# Tuning a minibinder against ParE

The target is the plasmid stabilization system protein ParE from Prosthecobacter: MGKKIIIIPEAQVDLEEIAEFYEEQELGLGAEVYEFLETHIDALLITGGLHPIHHRMHRLVVLGRFPYFTVHYRLINDGIVVLMVLDQRRDPLYNLQKLRRII

The starting design is an 83-residue minibinder: LPPPTTPAGRRRRARAHPQLFRAYRTVMDRGLDALQAGEIEAIDERLRARLLAGMREEVAPLPEETRALFRAHLEPVFEGRRR

The predicted pose of the binder on its target:
Amino acid sequence: MGKKIIIIPEAQVDLEEIAEFYEEQELGLGAEVYEFLETHIDALLITGGLHPIHHRMHRLVVLGRFPYFTVHYRLINDGIVVLMVLDQRRDPLYNLQKLRRII
Amino acid sequence: LPPPTTPAGRRRRARAHPQLFRAYRTVMDRGLDALQAGEIEAIDERLRARLLAGMREEVAPLPEETRALFRAHLEPVFEGRRR
Repeated sequence: MGKKIIIIPEAQVDLEEIAEFYEEQELGLGAEVYEFLETHIDALLITGGLHPIHHRMHRLVVLGRFPYFTVHYRLINDGIVVLMVLDQRRDPLYNLQKLRRII
Repeated sequence: LPPPTTPAGRRRRARAHPQLFRAYRTVMDRGLDALQAGEIEAIDERLRARLLAGMREEVAPLPEETRALFRAHLEPVFEGRRR
């Protein structure tokens, strides 16, 4: 059975907001961060299910060049559903508002 | 944070970041749990102060290198300075 990754609209918005935030700090940085996150999300085709569960979702702590992101996802029959992407360096109240979506 | 492209920078980041991530997750998970349980009714500056105090408690026993990273990169965010 082929695996796939589905990024729900809300999580796609998370990725776009992150890219916009970093692009405002430095031209081209948004694209770099976006590609970095895509690479880690794509790796879930292999690593999906191996990350600890918090609040009914697996939570991938993204390490490497931009080491402040978490990707929240669930397993489905034919793949992975990405539900949220957080930047731990954003306002914690902003992040808590996003985490409420998990309910 | 030190640039991740040097060997020393990469080793320093890897060692310090897991402890800092763990502290962040602990504090944010507690905040979310309190919201879901109804112990906190609003996401506001009172909650920010509680989260900041929690971060300071979780970071306090960690190595100075990790505490310095918290002060430089996360503490201002938890204090609500710009962002």

The site spans a ParE strand carrying Arg59 and Val61, loops bearing His55, Tyr68 and Gln88, and a helix presenting Pro92, Leu93, Leu96 and Leu99. The binder lays helix 1 across this surface, supported by helices 2 and 3.

All structures and binding effects here are computed, not measured. Each design is made from and compared with the reference, the best design so far, which is initially the starting sequence.

## Around the target's helix

The first design, p.Leu51Ala/p.Phe78Leu, changes residues that rest on target Leu96 and Pro92, respectively. It is expected to be a much weaker binder, and no reliable complex emerges. Shrinking both side chains probably removes hydrophobic support.

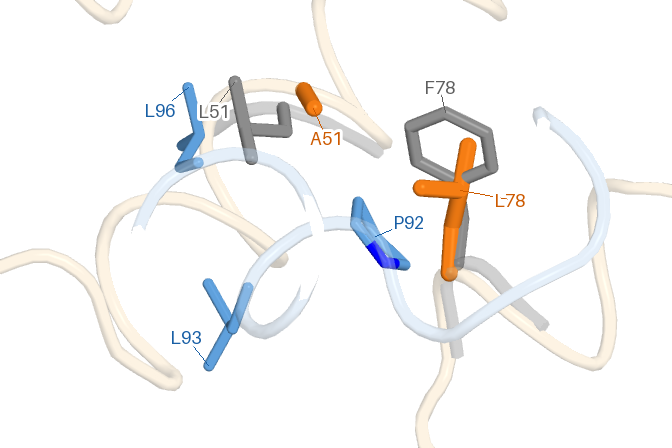
p.Leu51Ala/p.Phe78Leu on the reference pose near target Pro92 and Leu96, with old side chains gray, new ones orange and target residues blue. Each close-up shows one of several predicted models, with close polar atoms joined by dashes; the description keeps to bonds found in a majority of the models.

In p.Leu32His, a leucine lying against target His55 and Leu99 becomes histidine. The design comes out far behind in the prediction, with its placement uncertain. A polar ring may be a poor match for this largely nonpolar patch.

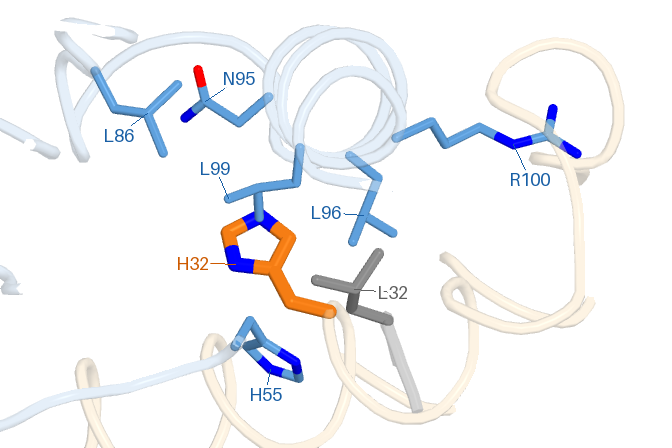
p.Leu32His on the reference pose, beside target His55 and Leu99.

Next, p.Leu47Met/p.Phe78Tyr alters a leucine touching target Leu93 and Leu96, and the ring on target Pro92. Binding is predicted to be much weaker. No dependable pose explains why, though even conservative mutations can upset a close fit.

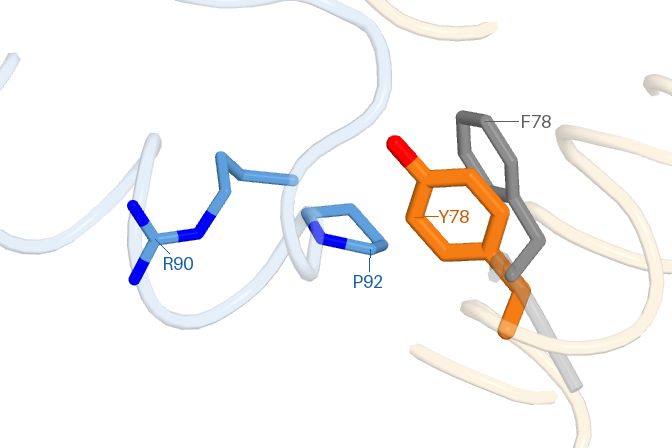
p.Phe78Tyr on the reference pose, near target Arg90 and Pro92.

The design p.Arg11Ala/p.His17Gln/p.Leu32Met changes helix 1. Binder Arg11 has no lasting target contact, the histidine touches target Pro67 and hydrogen-bonds to target Tyr68, and the leucine meets target His55 and Leu99. It is predicted to bind far more tightly and becomes the reference.

Binder Met32 keeps the leucine's partners and also reaches target Leu96, Arg100 and Ile103, while the alanine stays clear and the glutamine only grazes target Tyr68. New hydrogen bonds join binder Arg25 to target Gln88 and the binder's Glu41 backbone to target Arg100. Methionine's longer, flexible chain plausibly fills the patch better, but its contribution cannot be separated from the others.

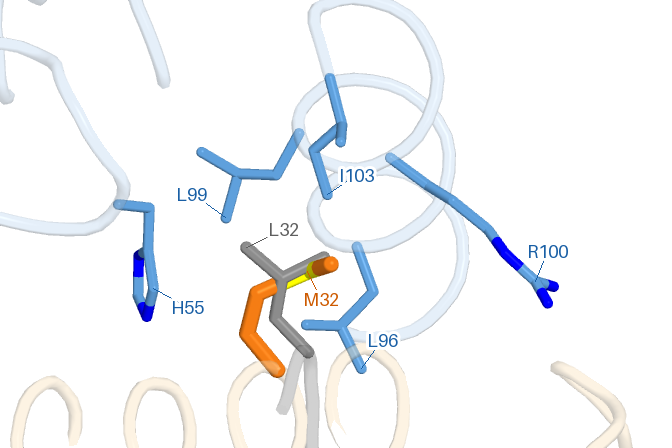
p.Leu32Met among target His55, Leu96, Leu99, Arg100 and Ile103.

## The middle of helix 1

With p.Tyr24Arg/p.Arg25Asp/p.Asp29Tyr, the charges shift. The original tyrosine touches target Gln88 and hydrogen-bonds to target Asn95, the arginine lies along target Arg59, Val61 and Gln88, and the aspartate forms a salt bridge with target Arg59. The combination is expected to reduce affinity sharply and gives no trustworthy pose. Removing the like-charge pairing at binder position 25 apparently cannot offset the other changes.

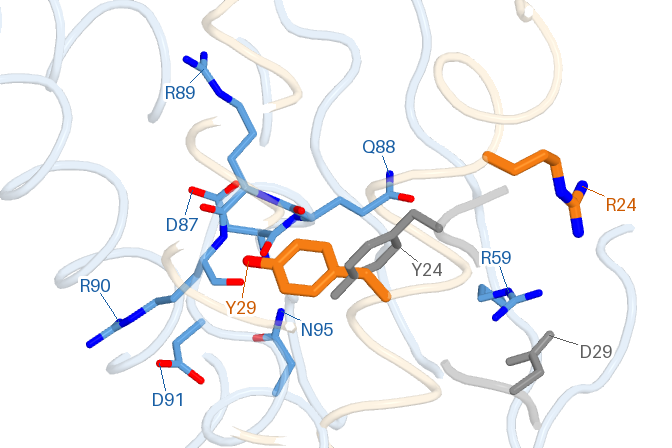
p.Tyr24Arg/p.Asp29Tyr on the reference pose, with target Arg59, Gln88 and Asn95.

The pair p.Tyr24Phe/p.Met28Ile removes the hydroxyl from the tyrosine bonded to target Asn95 and replaces a methionine resting on target Pro92 and Leu96. It falls far behind in the prediction, without a settled placement. The missing hydrogen bond, isoleucine's shorter branched shape, or both could be responsible.

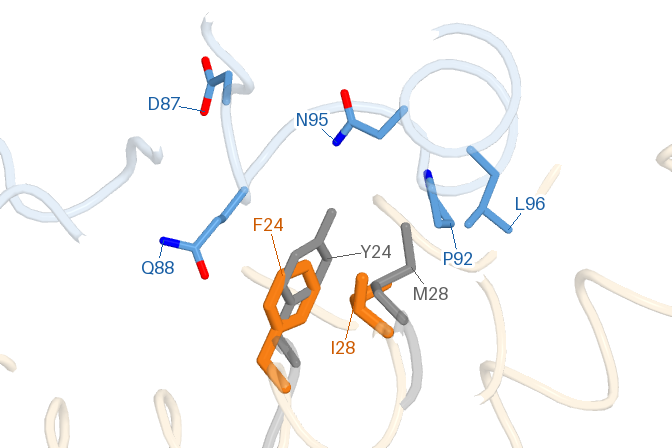
p.Tyr24Phe/p.Met28Ile on the reference pose, facing target Pro92, Asn95 and Leu96.

## Helix 3 and the tail

The mutation p.His73Asn affects a helix 3 residue with no persistent target contact. The design is expected to be a stronger binder and is carried forward as the reference. The asparagine has no steady partner either. Binder Arg83 now leans on target Arg90, while binder Asp33 loses its hydrogen bond to target His55 and binder Leu51 leaves target Pro92. These shifts do not clearly explain the gain.

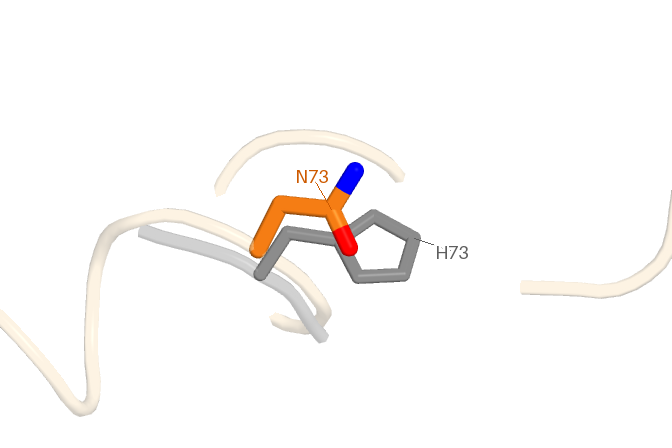
p.His73Asn, with no target residue near enough to draw.

In p.Arg25Val/p.Asp44Leu/p.Arg83Trp, the first arginine contacts target Arg59, Val61 and Gln88, and the aspartate brushes target Leu93. The terminal arginine touches the target's Phe21 and Arg90 and forms a salt bridge with its Asp87. This design is predicted to bind much more weakly and cannot be placed reliably. The nonpolar replacements may cost useful polar links.

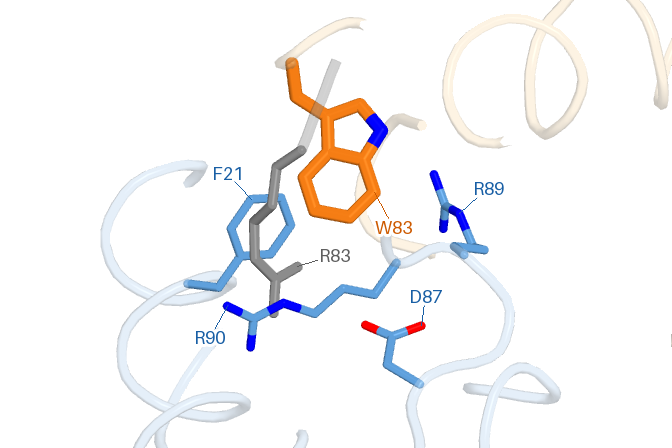
p.Arg83Trp on the reference pose, near target Phe21, Asp87 and Arg90.

## Beside the target's Tyr68 and Gln88 loops

The binder's own Phe21 sits against target Tyr68, Gln88 and Arg89, and p.Phe21Val shortens it. A large drop in affinity is expected, and no convincing complex forms. Valine is probably too small to span these loops.

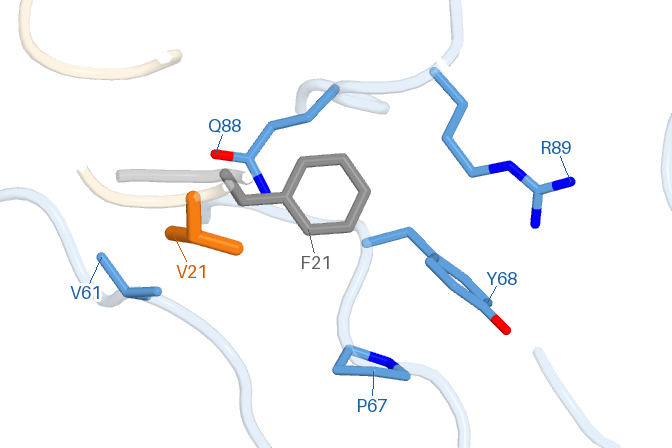
p.Phe21Val on the reference pose, with target Tyr68, Gln88 and Arg89.

The design p.Phe21His/p.Gln36Leu puts a polar ring in the same place and replaces a glutamine that skims target His55 and Ile103. It comes out far behind in the prediction. Its pose is uncertain, and neither mutation can be blamed alone.

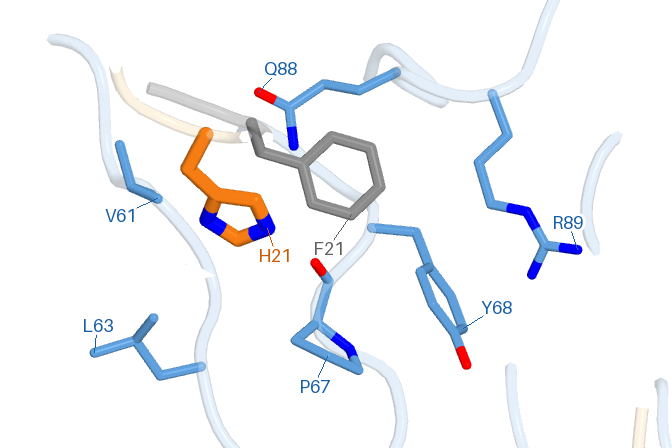
p.Phe21His on the reference pose, near target Val61, Tyr68 and Gln88.

With p.Phe21Ala, the ring between those loops is cut back to a methyl group. The design is expected to be a much weaker binder. It adopts a different pose, with the alanine just reaching target Ile46 and Leu50, which suggests that a ring here helps position helix 1.

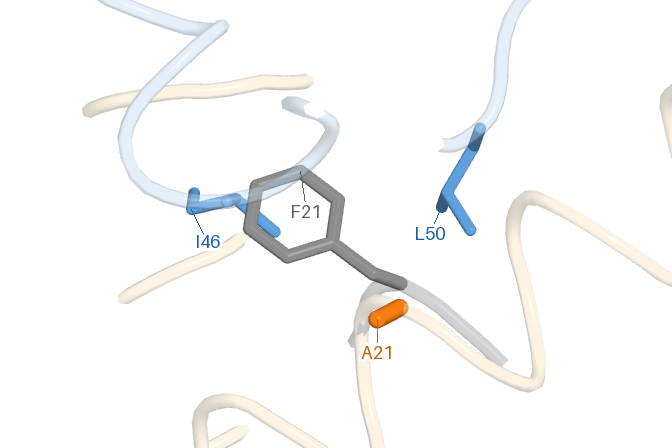
p.Phe21Ala near target Ile46 and Leu50, with the reference laid onto the variant's pose.

## Salt bridges and nearby packing

In p.Asp29Gln/p.Leu35Gln, the aspartate pairs with target Arg59 and hydrogen-bonds to target His55, while the leucine lightly touches target Leu96 and Arg100. Predicted binding is far weaker. Binder Gln29 still bonds to target His55, but the salt bridge is gone, and binder Phe21 trades target Tyr68 and Arg89 for target Val61 and Thr70. The lost charge is a likely cause, although the second mutation may contribute.

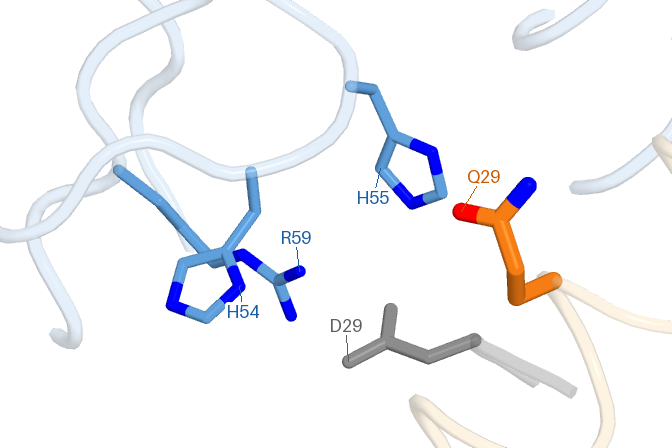
p.Asp29Gln beside target His54, His55 and Arg59.

Next comes p.Ile43Lys/p.Arg48His. The loop isoleucine nestles among target Leu93, Leu96, Gln97 and Arg100, and the arginine touches target Leu93 and forms a salt bridge with target Asp91. The pair is expected to reduce affinity greatly, leaving no credible pose. Lysine would bring positive charge near target Arg100, and a short, mostly neutral histidine is unlikely to keep the bridge.

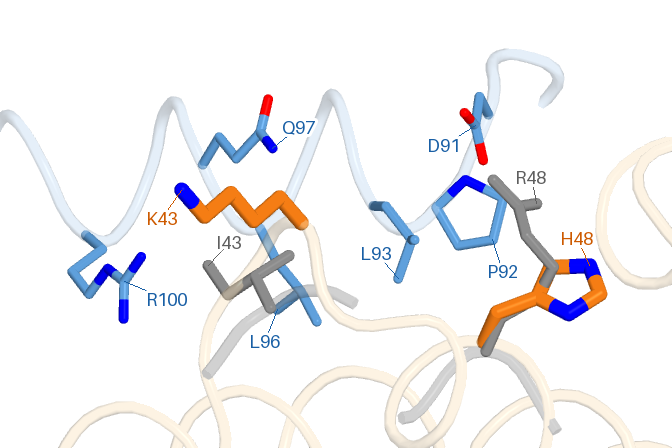
p.Ile43Lys/p.Arg48His on the reference pose, with target Asp91, Leu93 and Arg100.

## Along helix 1 and the following loop

The design p.Leu1Gln/p.Phe21Gly/p.Gln36Leu changes a terminal leucine with no steady partner, the ring on target Tyr68, Gln88 and Arg89, and the glutamine near target His55 and Ile103. It trails far behind in the prediction and has no clear placement. Glycine removes the ring and tends to loosen helices, which may account for much of this.

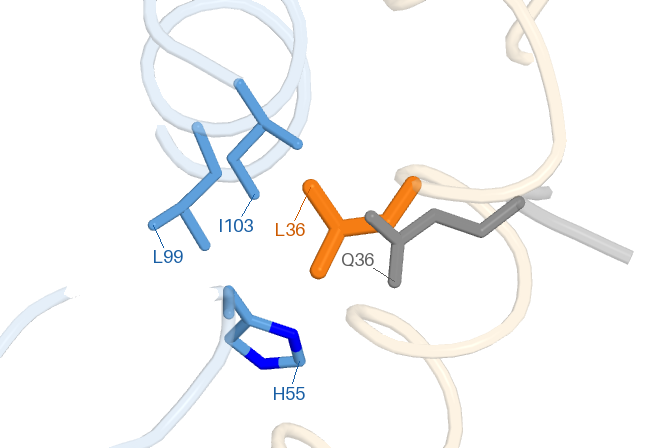
p.Gln36Leu on the reference pose, near target His55, Leu99 and Ile103.

In p.Tyr24Ile/p.Glu41Asp, the tyrosine contacts target Gln88 and Asn95, whereas the glutamate only brushes target Arg100. The design is predicted to bind far more weakly, with an unresolved pose. Isoleucine cannot supply tyrosine's ring or hydrogen bond, a plausible cause, though the tyrosine has not been mutated alone.

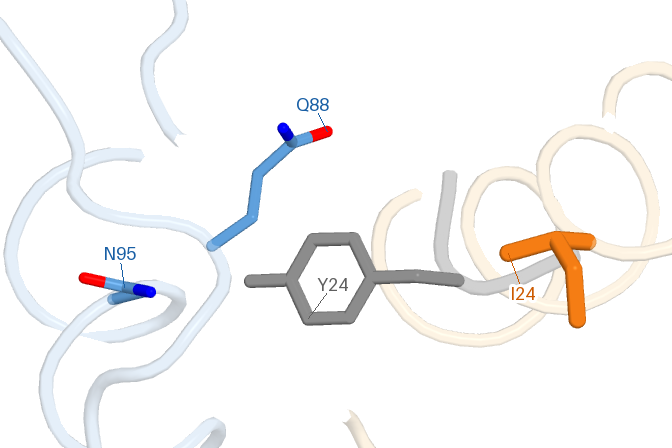
p.Tyr24Ile on the reference pose, beside target Gln88 and Asn95.

The pair p.Pro18Glu/p.Phe21His replaces a proline without lasting target contact and the ring on target Tyr68, Gln88 and Arg89. It comes out ahead in the prediction and becomes the reference.

Binder Glu18 touches target Leu63. Binder His21 fits against target Val61, Leu63 and Gln88, hydrogen-bonding to that glutamine and to the backbone of target Val62 and Phe69. Binder Tyr24 also reaches target Leu86, and binder Asp33 regains target His55, while binder Arg25 loses its bond to target Gln88. Histidine fares poorly alongside p.Gln36Leu, so context seems to matter: removing the proline may let the helix seat the ring, or the earlier leucine may have been harmful.

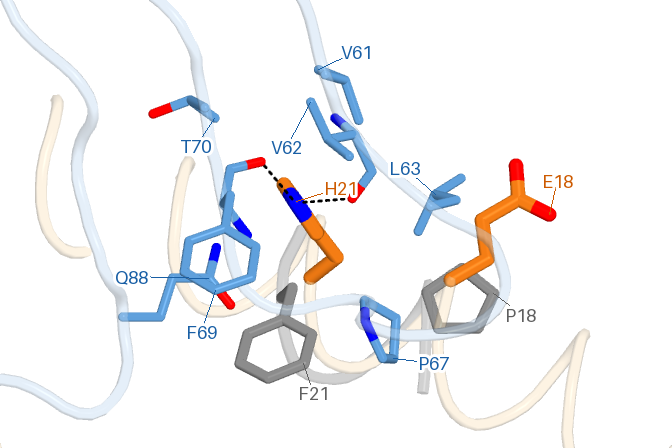
p.Pro18Glu/p.Phe21His with target Val62, Leu63, Phe69 and Gln88.

The mutation p.Gln36Met replaces the glutamine skimming target His55 and Ile103. Predicted affinity is about unchanged, and the reference stays. Methionine merely grazes target Ile103, consistent with a peripheral position.

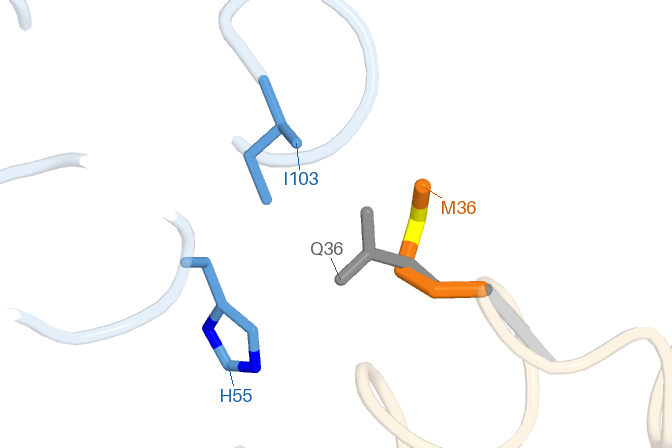
p.Gln36Met near target His55 and Ile103.

With p.Met28Arg/p.Ile43Ser, the methionine on target Pro92 and Leu96 changes along with the isoleucine among target Leu93, Leu96, Gln97 and Arg100. The design is expected to be a much weaker binder and lacks a reliable pose. A charged chain and a small polar one probably cover these leucines poorly.

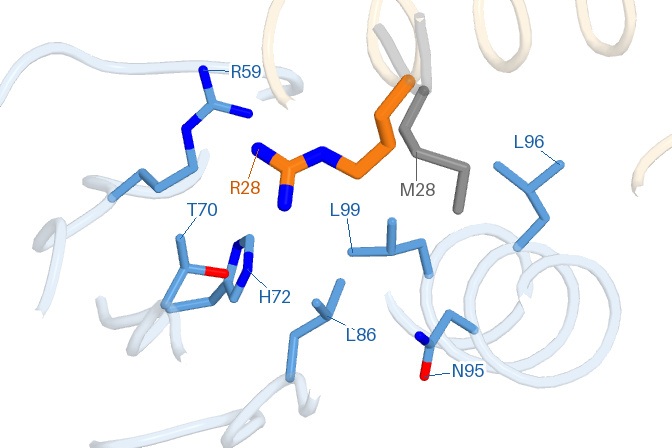
p.Met28Arg on the reference pose, near target Arg59, Leu96 and Leu99.

## The whole interface

The best design overall, predicted to bind far more tightly than the start and with a confidently modelled interface, carries p.Arg11Ala/p.His17Gln/p.Pro18Glu/p.Phe21His/p.Leu32Met/p.His73Asn: LPPPTTPAGRARRARAQEQLHRAYRTVMDRGMDALQAGEIEAIDERLRARLLAGMREEVAPLPEETRALFRANLEPVFEGRRR

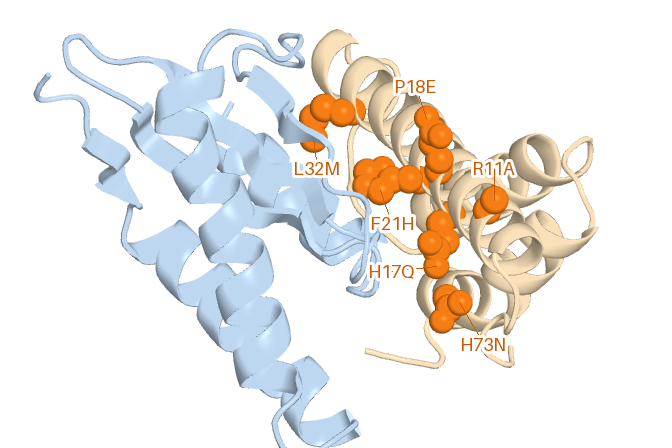
The final complex, with ParE pale blue, the binder pale orange and side chains that differ from the start as orange spheres.

The predictions favor nonpolar cover for ParE's helix, supplied by binder Met28, Met32, Ile43, Leu47 and Phe78. Around it, they favor an acid at binder position 29 facing target Arg59, arginine at 48 facing target Asp91, and tyrosine at 24 bonding to target Asn95. Binder position 21 appears to need a ring, with histidine favored in the company of Glu18. Asparagine is preferred to histidine at binder position 73, and in the final model it hydrogen-bonds to target Tyr68.

The changes to avoid are small side chains at binder position 21, polar or charged ones at 28, 32 and 43, and loss of the salt bridges. Most of these preferences come from combined mutations, so they describe the pattern more securely than any single residue's share.